# Variants of a minibinder against a receiver domain

The starting design is a helical minibinder of 94 residues. Its target is a cyclic-phosphate processing Receiver domain-containing protein from Pseudomonadota, possibly just one domain of it.

Target: MKVYLDDERLTPAGWTRVYWPEEAIALLEAGGVTHISLDHDLGDDEHGTGYDVVLWIEEAVMTRGFMPPQMSVHSANSSARQKMEHGIQSIWRYLDQRV

Starting design: VDEQLRSLIRMLRRYAREGNDRAANAVYSTLGLAAVMEIDRVSPETMSEVGDALDGYWPRMSPEAQATNRRRRGNAAREAPEKFRKFVEAYEAR

The two are predicted to dock like this:
Amino acid sequence: MKVYLDDERLTPAGWTRVYWPEEAIALLEAGGVTHISLDHDLGDDEHGTGYDVVLWIEEAVMTRGFMPPQMSVHSANSSARQKMEHGIQSIWRYLDQRV
Amino acid sequence: VDEQLRSLIRMLRRYAREGNDRAANAVYSTLGLAAVMEIDRVSPETMSEVGDALDGYWPRMSPEAQATNRRRRGNAAREAPEKFRKFVEAYEAR
Repeated sequence: MKVYLDDERLTPAGWTRVYWPEEAIALLEAGGVTHISLDHDLGDDEHGTGYDVVLWIEEAVMTRGFMPPQMSVHSANSSARQKMEHGIQSIWRYLDQRV
Repeated sequence: VDEQLRSLIRMLRRYAREGNDRAANAVYSTLGLAAVMEIDRVSPETMSEVGDALDGYWPRMSPEAQATNRRRRGNAAREAPEKFRKFVEAYEAR
């Protein structure tokens, strides 16, 4: 399953859209996610952002051996995109060091 | 796909039983959207289980959560009309 976290954009063909971090996390926990693409700004920063998903994945990988999907960021917010991409790179760096 | 949807059903029922409404609502929304988008890969048996889980939880949701899910269903119907039609047919046939 390919997961698209976004509140506004059209969902790409073959992707399943979710609106909030906890919805993306539910799919990740259920298993079978092969790709996830994250926006950062979801319309209410108090409810959460795409960065919350990156942090959840990082914790799951480091504490529970979670095998992450392919991860990408599609946010137009360049500062947020850089932070999320750095977090994603840190997850892969951690996994590479453990082999 | 069938196992992924069954996992979501188990999660929904667990969170509902625990009274964790925020998590249960998130899993409900996710289960419905995933079943639409994966309709071509869902067995009739799994689709029946999905329909029962969605129907079972819906009455426990607040009017606000129900309204949100109605809007999301409308969006799914606009973005993936063929898949949404197949989902509705399978849901009604169960």

Nothing here is measured: the structures and the effects on binding are all computed.

Binder helix 1 lays Q4, S7, L8 and M11 against target A26, E29, A30, G31 and G32. On helix 2, R22, A26 and T30 meet target E22, E23, L27 and H47, while M37 and E38 reach target strand residues T16 and M1. Helix 4 is more polar, with R72, N75 and E79 engaging target T11, R17, Y19 and E23.

Each variant edits the baseline, meaning the best binder so far, and is compared with it.

## Q to H at position 4, S to G at 7, L to F at 8

Following these edits, the modelled complex is far less stable. The original helix 1 residues cover target A26 and A30 to G32, and the variant has no reliable placement. Glycine may weaken the helix, or the rings may fit poorly, but these effects cannot be separated.

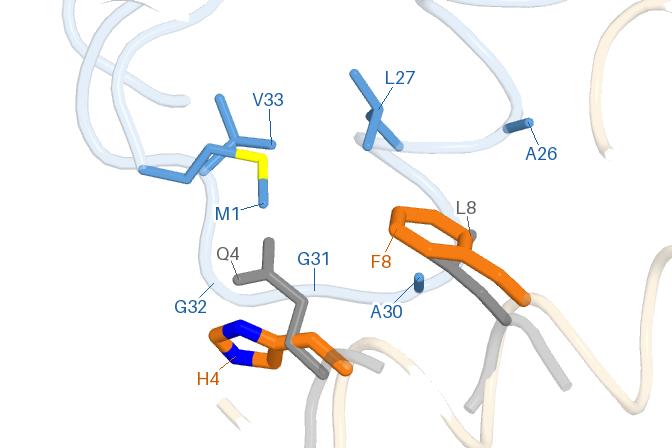
Q to H at position 4 and L to F at 8 near target A26, A30 and G31, with old side chains gray, new ones orange and target residues blue. Only one of the repeated predictions is pictured each time, with dashes for its possible hydrogen bonds; the description keeps to bonds found in a majority of the models.

## L to Y at position 8, R to K at 72, E to D at 79

It seems from the prediction that this variant binds far less strongly than the baseline. Beforehand, L8 rests on target A26 and A30, while R72 and E79 form salt bridges with target E23 and R17. The new pose is uncertain. Both charges are kept, so altered reach or tyrosine's bulk are plausible causes.

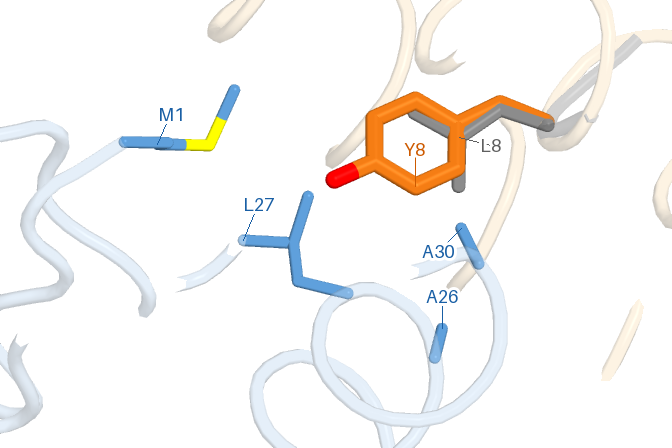
L to Y at position 8, overlaid on the earlier pose beside target A26, L27 and A30.

## Q to Y at position 4

With this edit, the target is expected to find the binder a looser partner. Q4 lies against target G31 and G32 and hydrogen bonds to the G31 backbone. A rigid ring may be unable to match that fit, though the variant cannot be placed well enough to tell.

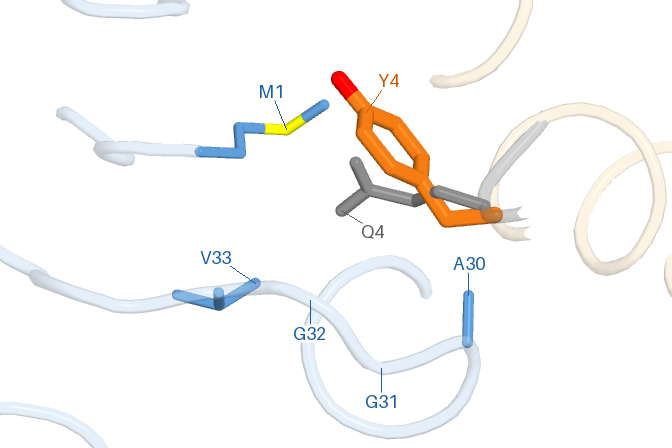
Q to Y at position 4, overlaid on the earlier pose near target G31 and G32.

## T to A at position 30, A to Q at 80

The predicted effect on binding is a large improvement. On helix 2, T30 touches target L27, whereas alanine touches both E23 and L27. Binder S29 and L33 gain contacts with target E23 and V18, although Q4 loses its hydrogen bond. Removing a branched, polar side chain may let the helix settle closer. Loop position 80 has no steady contact before or after, but its contribution is not excluded. Both edits enter the baseline.

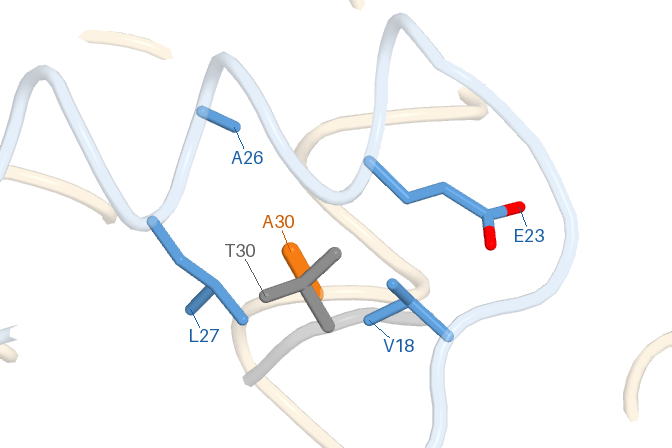
T to A at position 30 among target V18, E23, A26 and L27.

## L to Y at position 8, M to N at 37

Computed affinity after these edits turns out much lower. The binder shifts: position 8 leaves target A26 and A30 to hydrogen bond with T16, while N37 loses methionine's contact with that threonine. Binder S7 and M11 lose contacts on the target helix, and the R22 salt bridge breaks. The new bond appears to be poor compensation.

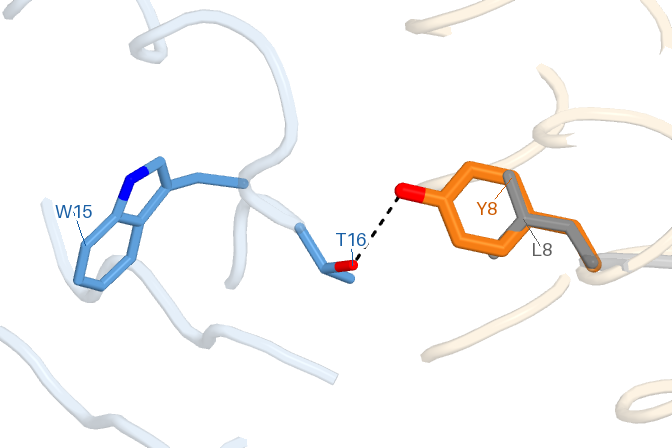
L to Y at position 8 near target W15 and T16, with the old binder overlaid on the new pose.

## S to D at position 7, Y to H at 15, E to F at 79

Against the baseline, this variant is predicted to be far worse, and its pose is unresolved. In the baseline, S7 meets target A30, Y15 grazes target E29, and E79 bonds to target T11 and R17. Phenylalanine cannot make those polar bonds, and aspartate adds charge near an acidic helix. Either could contribute.

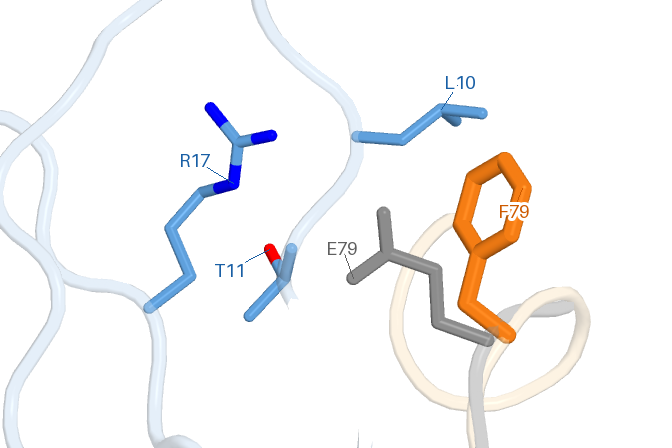
E to F at position 79 near target L10, T11 and R17.

## L to F at position 8, M to S at 11, L to K at 33

Following these edits, the complex is predicted to be much less stable. L8 and M11 normally cover target A26, E29 and A30, and L33 sits on target V18. No dependable pose emerges, perhaps because hydrophobic packing is disturbed on both binder helices at once.

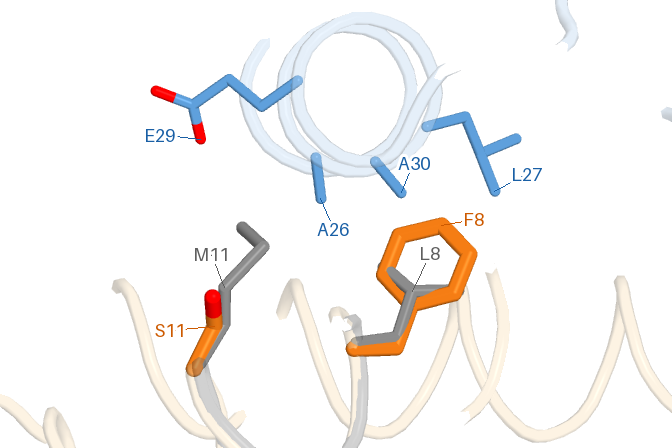
L to F at position 8 and M to S at 11, overlaid on the earlier pose by target A26, E29 and A30.

## R to K at position 72

This variant seems, in the model, to bind more strongly than the baseline. On helix 4, lysine lies against target Y19 and pairs with E23, just as arginine does. The contacts therefore do not explain the gain. K72 is carried forward.

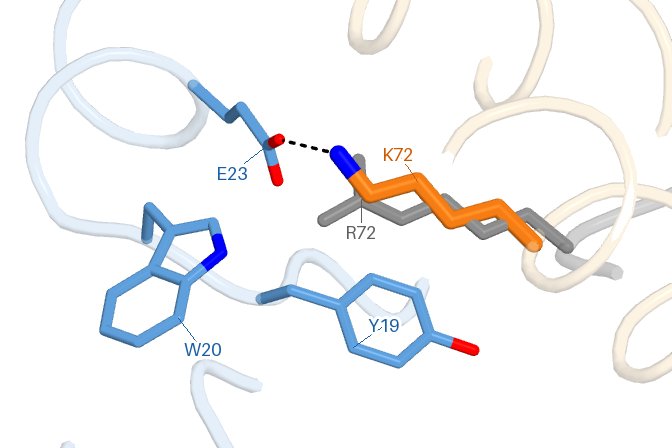
R to K at position 72 beside target Y19, W20 and E23.

## A to L at position 23, S to W at 29, L to A at 33

With these helix 2 edits, the target is expected to find a tighter partner. L23 reaches target E22, where alanine had no steady contact. W29 keeps serine's contact with target E23, adds Y19 and hydrogen bonds to the R17 backbone. A33 gives up leucine's packing on target V18 and Y19 and only brushes T16 and R17. The smaller residue may make room for tryptophan, though no edit is tested alone. All three join the baseline.

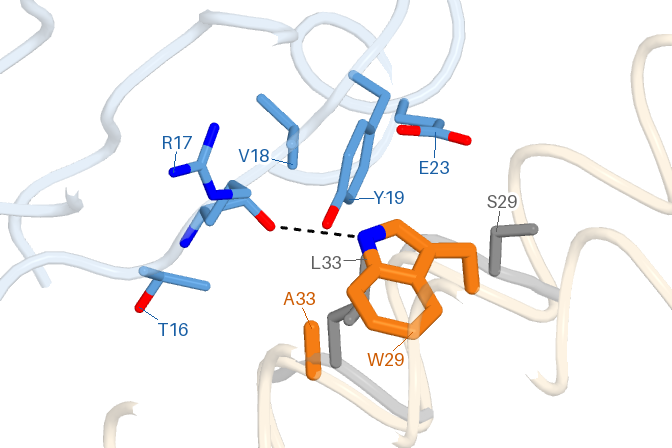
S to W at position 29 and L to A at 33 facing target T16 to Y19 and E23.

## A to R at position 26

The predicted effect on binding is probably a wash. Binder A26, on helix 2, touches target E22 and E23. Arginine keeps both, reaches target W20 and forms a salt bridge with E22. The cost of ordering and desolvating a long, charged side chain may cancel these gains. The baseline keeps alanine.

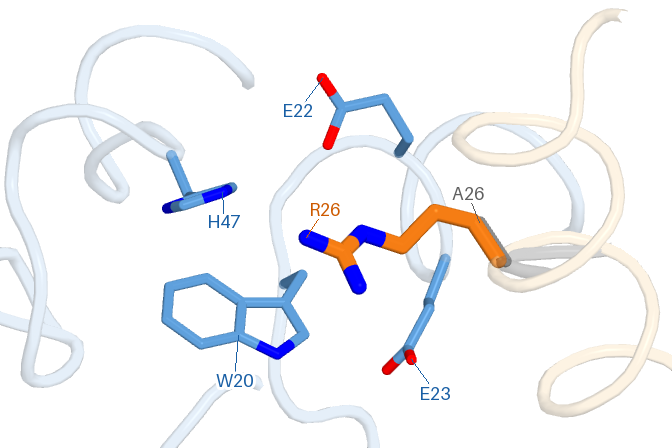
A to R at position 26 among target W20, E22, E23 and H47.

## E to D at position 38, T to V at 46, K to R at 72

Computed affinity turns out about unchanged. The shorter D38 nearly loses target M1, position 46 on helix 3 stays out of contact, and R72 keeps lysine's partners, target Y19 and E23. Reversing the earlier lysine edit shows no clear cost in this setting, for reasons the contacts do not reveal. The baseline stands.

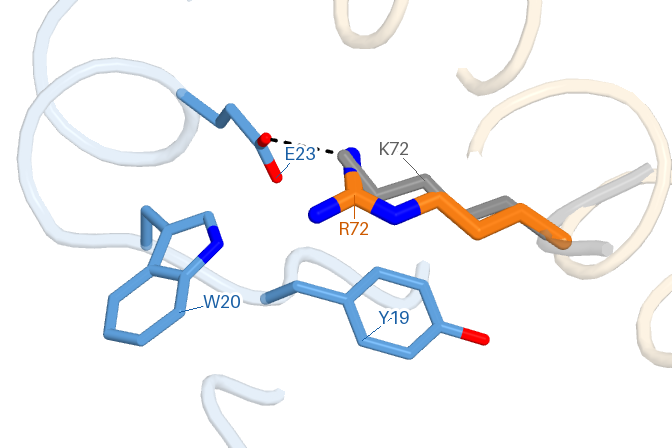
K to R at position 72 beside target Y19, W20 and E23.

## V to F at position 27, K to F at 72, Q to Y at 80

Relative to the baseline, the prediction is far worse. On helix 2, F27 presses on target A26 and L27, where valine only skims A26. Y80 trades faint contact with target G14 and W15 for a hydrogen bond to the P12 backbone. However, F72 loses target Y19 and the E23 salt bridge, and binder M11 loses target A26 and E29. These losses may outweigh the additions.

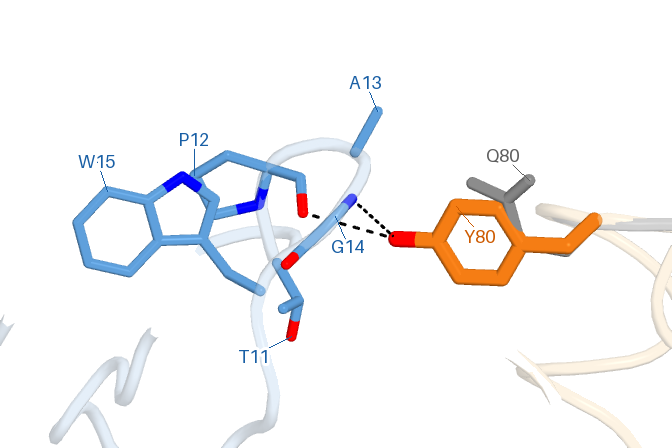
Q to Y at position 80 near target P12, G14 and W15, with the old binder overlaid on the new pose.

## R to Y at position 22, A to L at 34, E to Y at 79

Following these edits, the modelled complex is less stable. Y22 still meets target E22 and H47, L34 firms up contact with target M1 and L27, and Y79 rests on target L10 and T11. The salt bridges to target E22 and R17 disappear, as do the hydrogen bonds to T11. Lost polar bonds or crowding by L34 could be responsible.

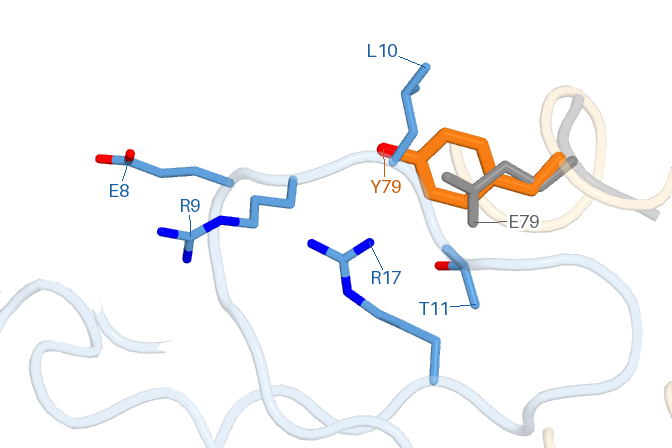
E to Y at position 79 near target L10, T11 and R17.

## N to I at position 75

This variant seems, by prediction, to bind about as strongly as the baseline. N75 on helix 4 hydrogen bonds to target Y19, whereas isoleucine only grazes R17 and Y19. That bond appears to add little, perhaps because water can replace it. The edit is not kept.

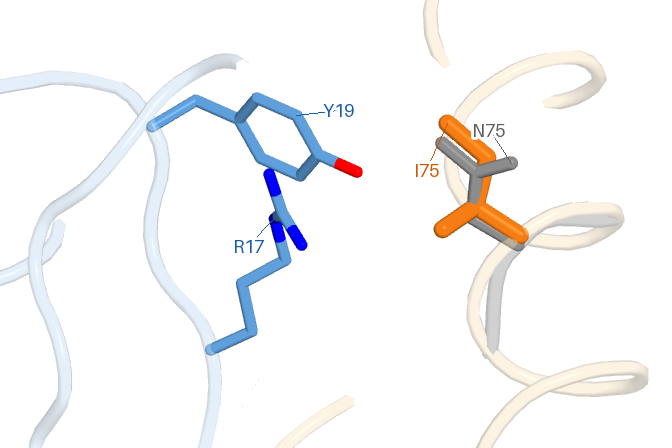
N to I at position 75 beside target R17 and Y19.

## R to L at position 22, E to H at 79

With these edits, the target is expected to find an essentially unchanged partner. L22 scarcely reaches target E22 and H47, and both positions lose their salt bridges. Unlike tyrosine, however, H79 preserves the hydrogen bonds to target T11 while touching L10. Those bonds may matter more than the charge pairs, although new contacts from binder W29 and M37 to target V18 and W15 could also compensate. The baseline stays.

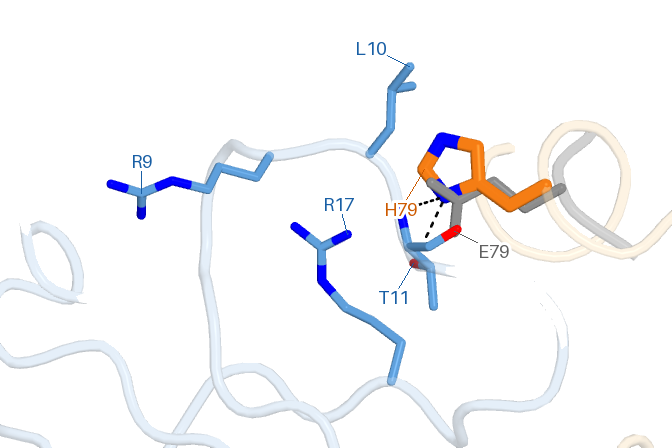
E to H at position 79 near target L10, T11 and R17.

## Y to Q at position 15, L to H at 23

The modelled effect on binding is probably neutral. Q15 drops tyrosine's faint contact with target E29, and H23 touches target E22 more lightly than leucine does. Both positions appear peripheral, and neither edit is retained.

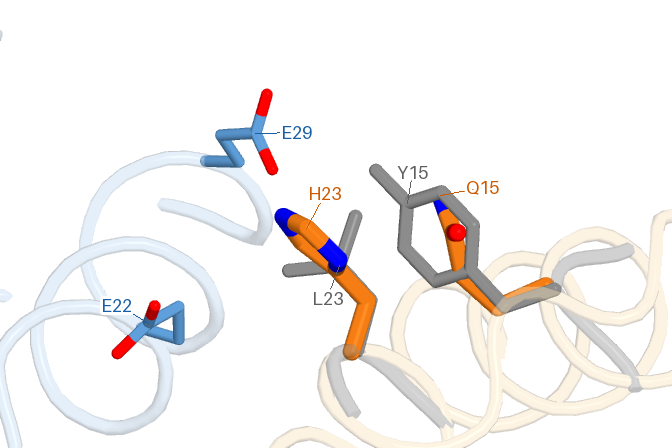
L to H at position 23 and Y to Q at 15 near target E22 and E29.

## A to Y at position 33

Predicted affinity after this edit turns out much lower. Tyrosine lies against target T16 and R17, which alanine hardly reaches, but binder W29 and E79 lose their hydrogen bonds to the backbone of target R17 and T11. The ring probably acts as a wedge, gaining local contact at its neighbours' expense.

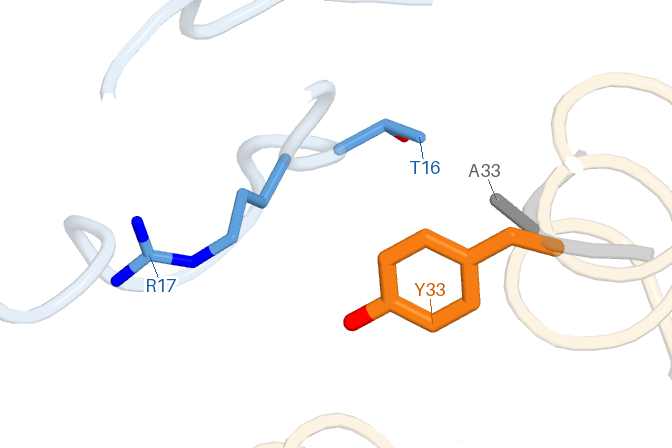
A to Y at position 33 beside target T16 and R17.

## A to W at position 33, M to K at 37

Compared with the baseline, the computed result is far worse. W33 takes over W29's hydrogen bond to the target R17 backbone. K37 keeps target T16 but exchanges G14 packing for a bond to the W15 backbone. Binder E38 loses target M1, and E79 again loses its backbone bond to target T11. The resemblance to Y33 suggests crowding, though K37 may contribute.

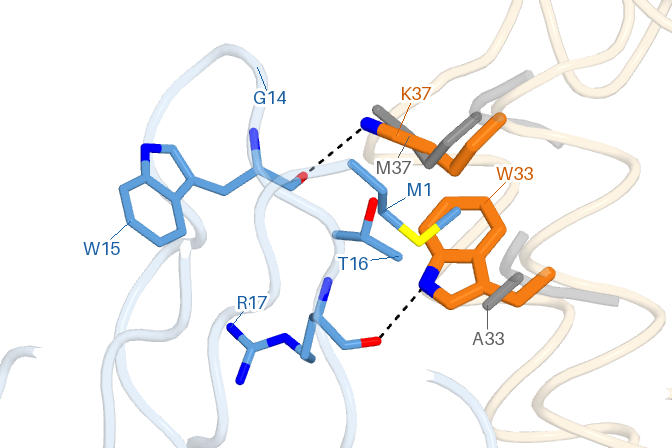
A to W at position 33 and M to K at 37 near target M1 and G14 to R17.

## Y to I at position 15

Following this edit, the modelled complex is about equally stable. Tyrosine on helix 1 only skims target E29, and isoleucine makes no steady contact, consistent with a position at the rim. The baseline keeps Y15.

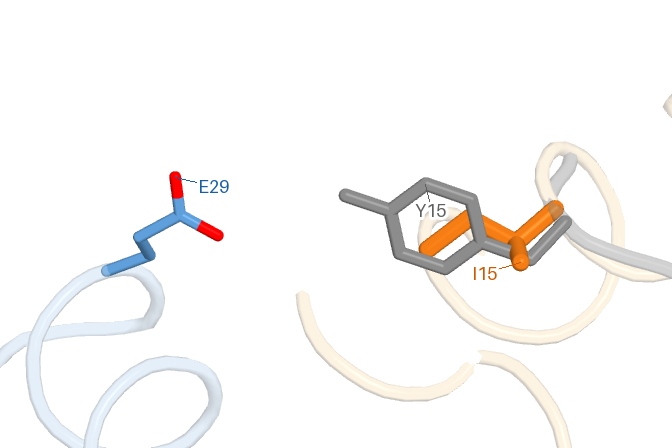
Y to I at position 15 near target E29.

## The best design and what the target favors

The best design is the baseline formed by the edits at positions 23, 29 and 33. It carries L23, W29, A30, A33, K72 and Q80, has a confidently modelled interface, and is predicted to bind far better than the start.

Final sequence: VDEQLRSLIRMLRRYAREGNDRLANAVYWALGAAAVMEIDRVSPETMSEVGDALDGYWPRMSPEAQATNRRKRGNAAREQPEKFRKFVEAYEAR

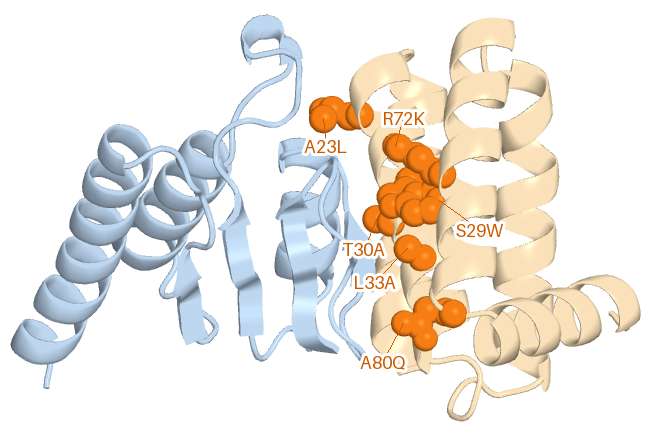
The final complex, with the target pale blue, the binder pale orange and side chains that differ from the start as orange spheres.

The predictions favor a close fit of helix 2, with a large aromatic side chain beside small ones. Binder W29 covers target Y19 and E23 and donates a hydrogen bond to the R17 backbone, while alanines at 30 and 33 appear to allow a close approach. M37 extends the nonpolar packing to target G14 and T16. On helix 1, they favor keeping Q4 beside the target's glycines and the aliphatic L8 and flexible M11 over its alanines.

On helix 4, they favor a positive side chain at 72 facing target E23, with lysine ahead in the direct comparison, and a residue at 79 that hydrogen bonds to target T11. Binder positions 15, 22, 23, 26 and 75 tolerate at least some change.

The predictions argue against aromatic rings at 4 and 33, and also at 8 and 72, although those appear only alongside other edits. The same caution applies to phenylalanine or tyrosine at 79. Above all, they disfavor bulk that gains a local contact while displacing the packing and backbone hydrogen bonds around it.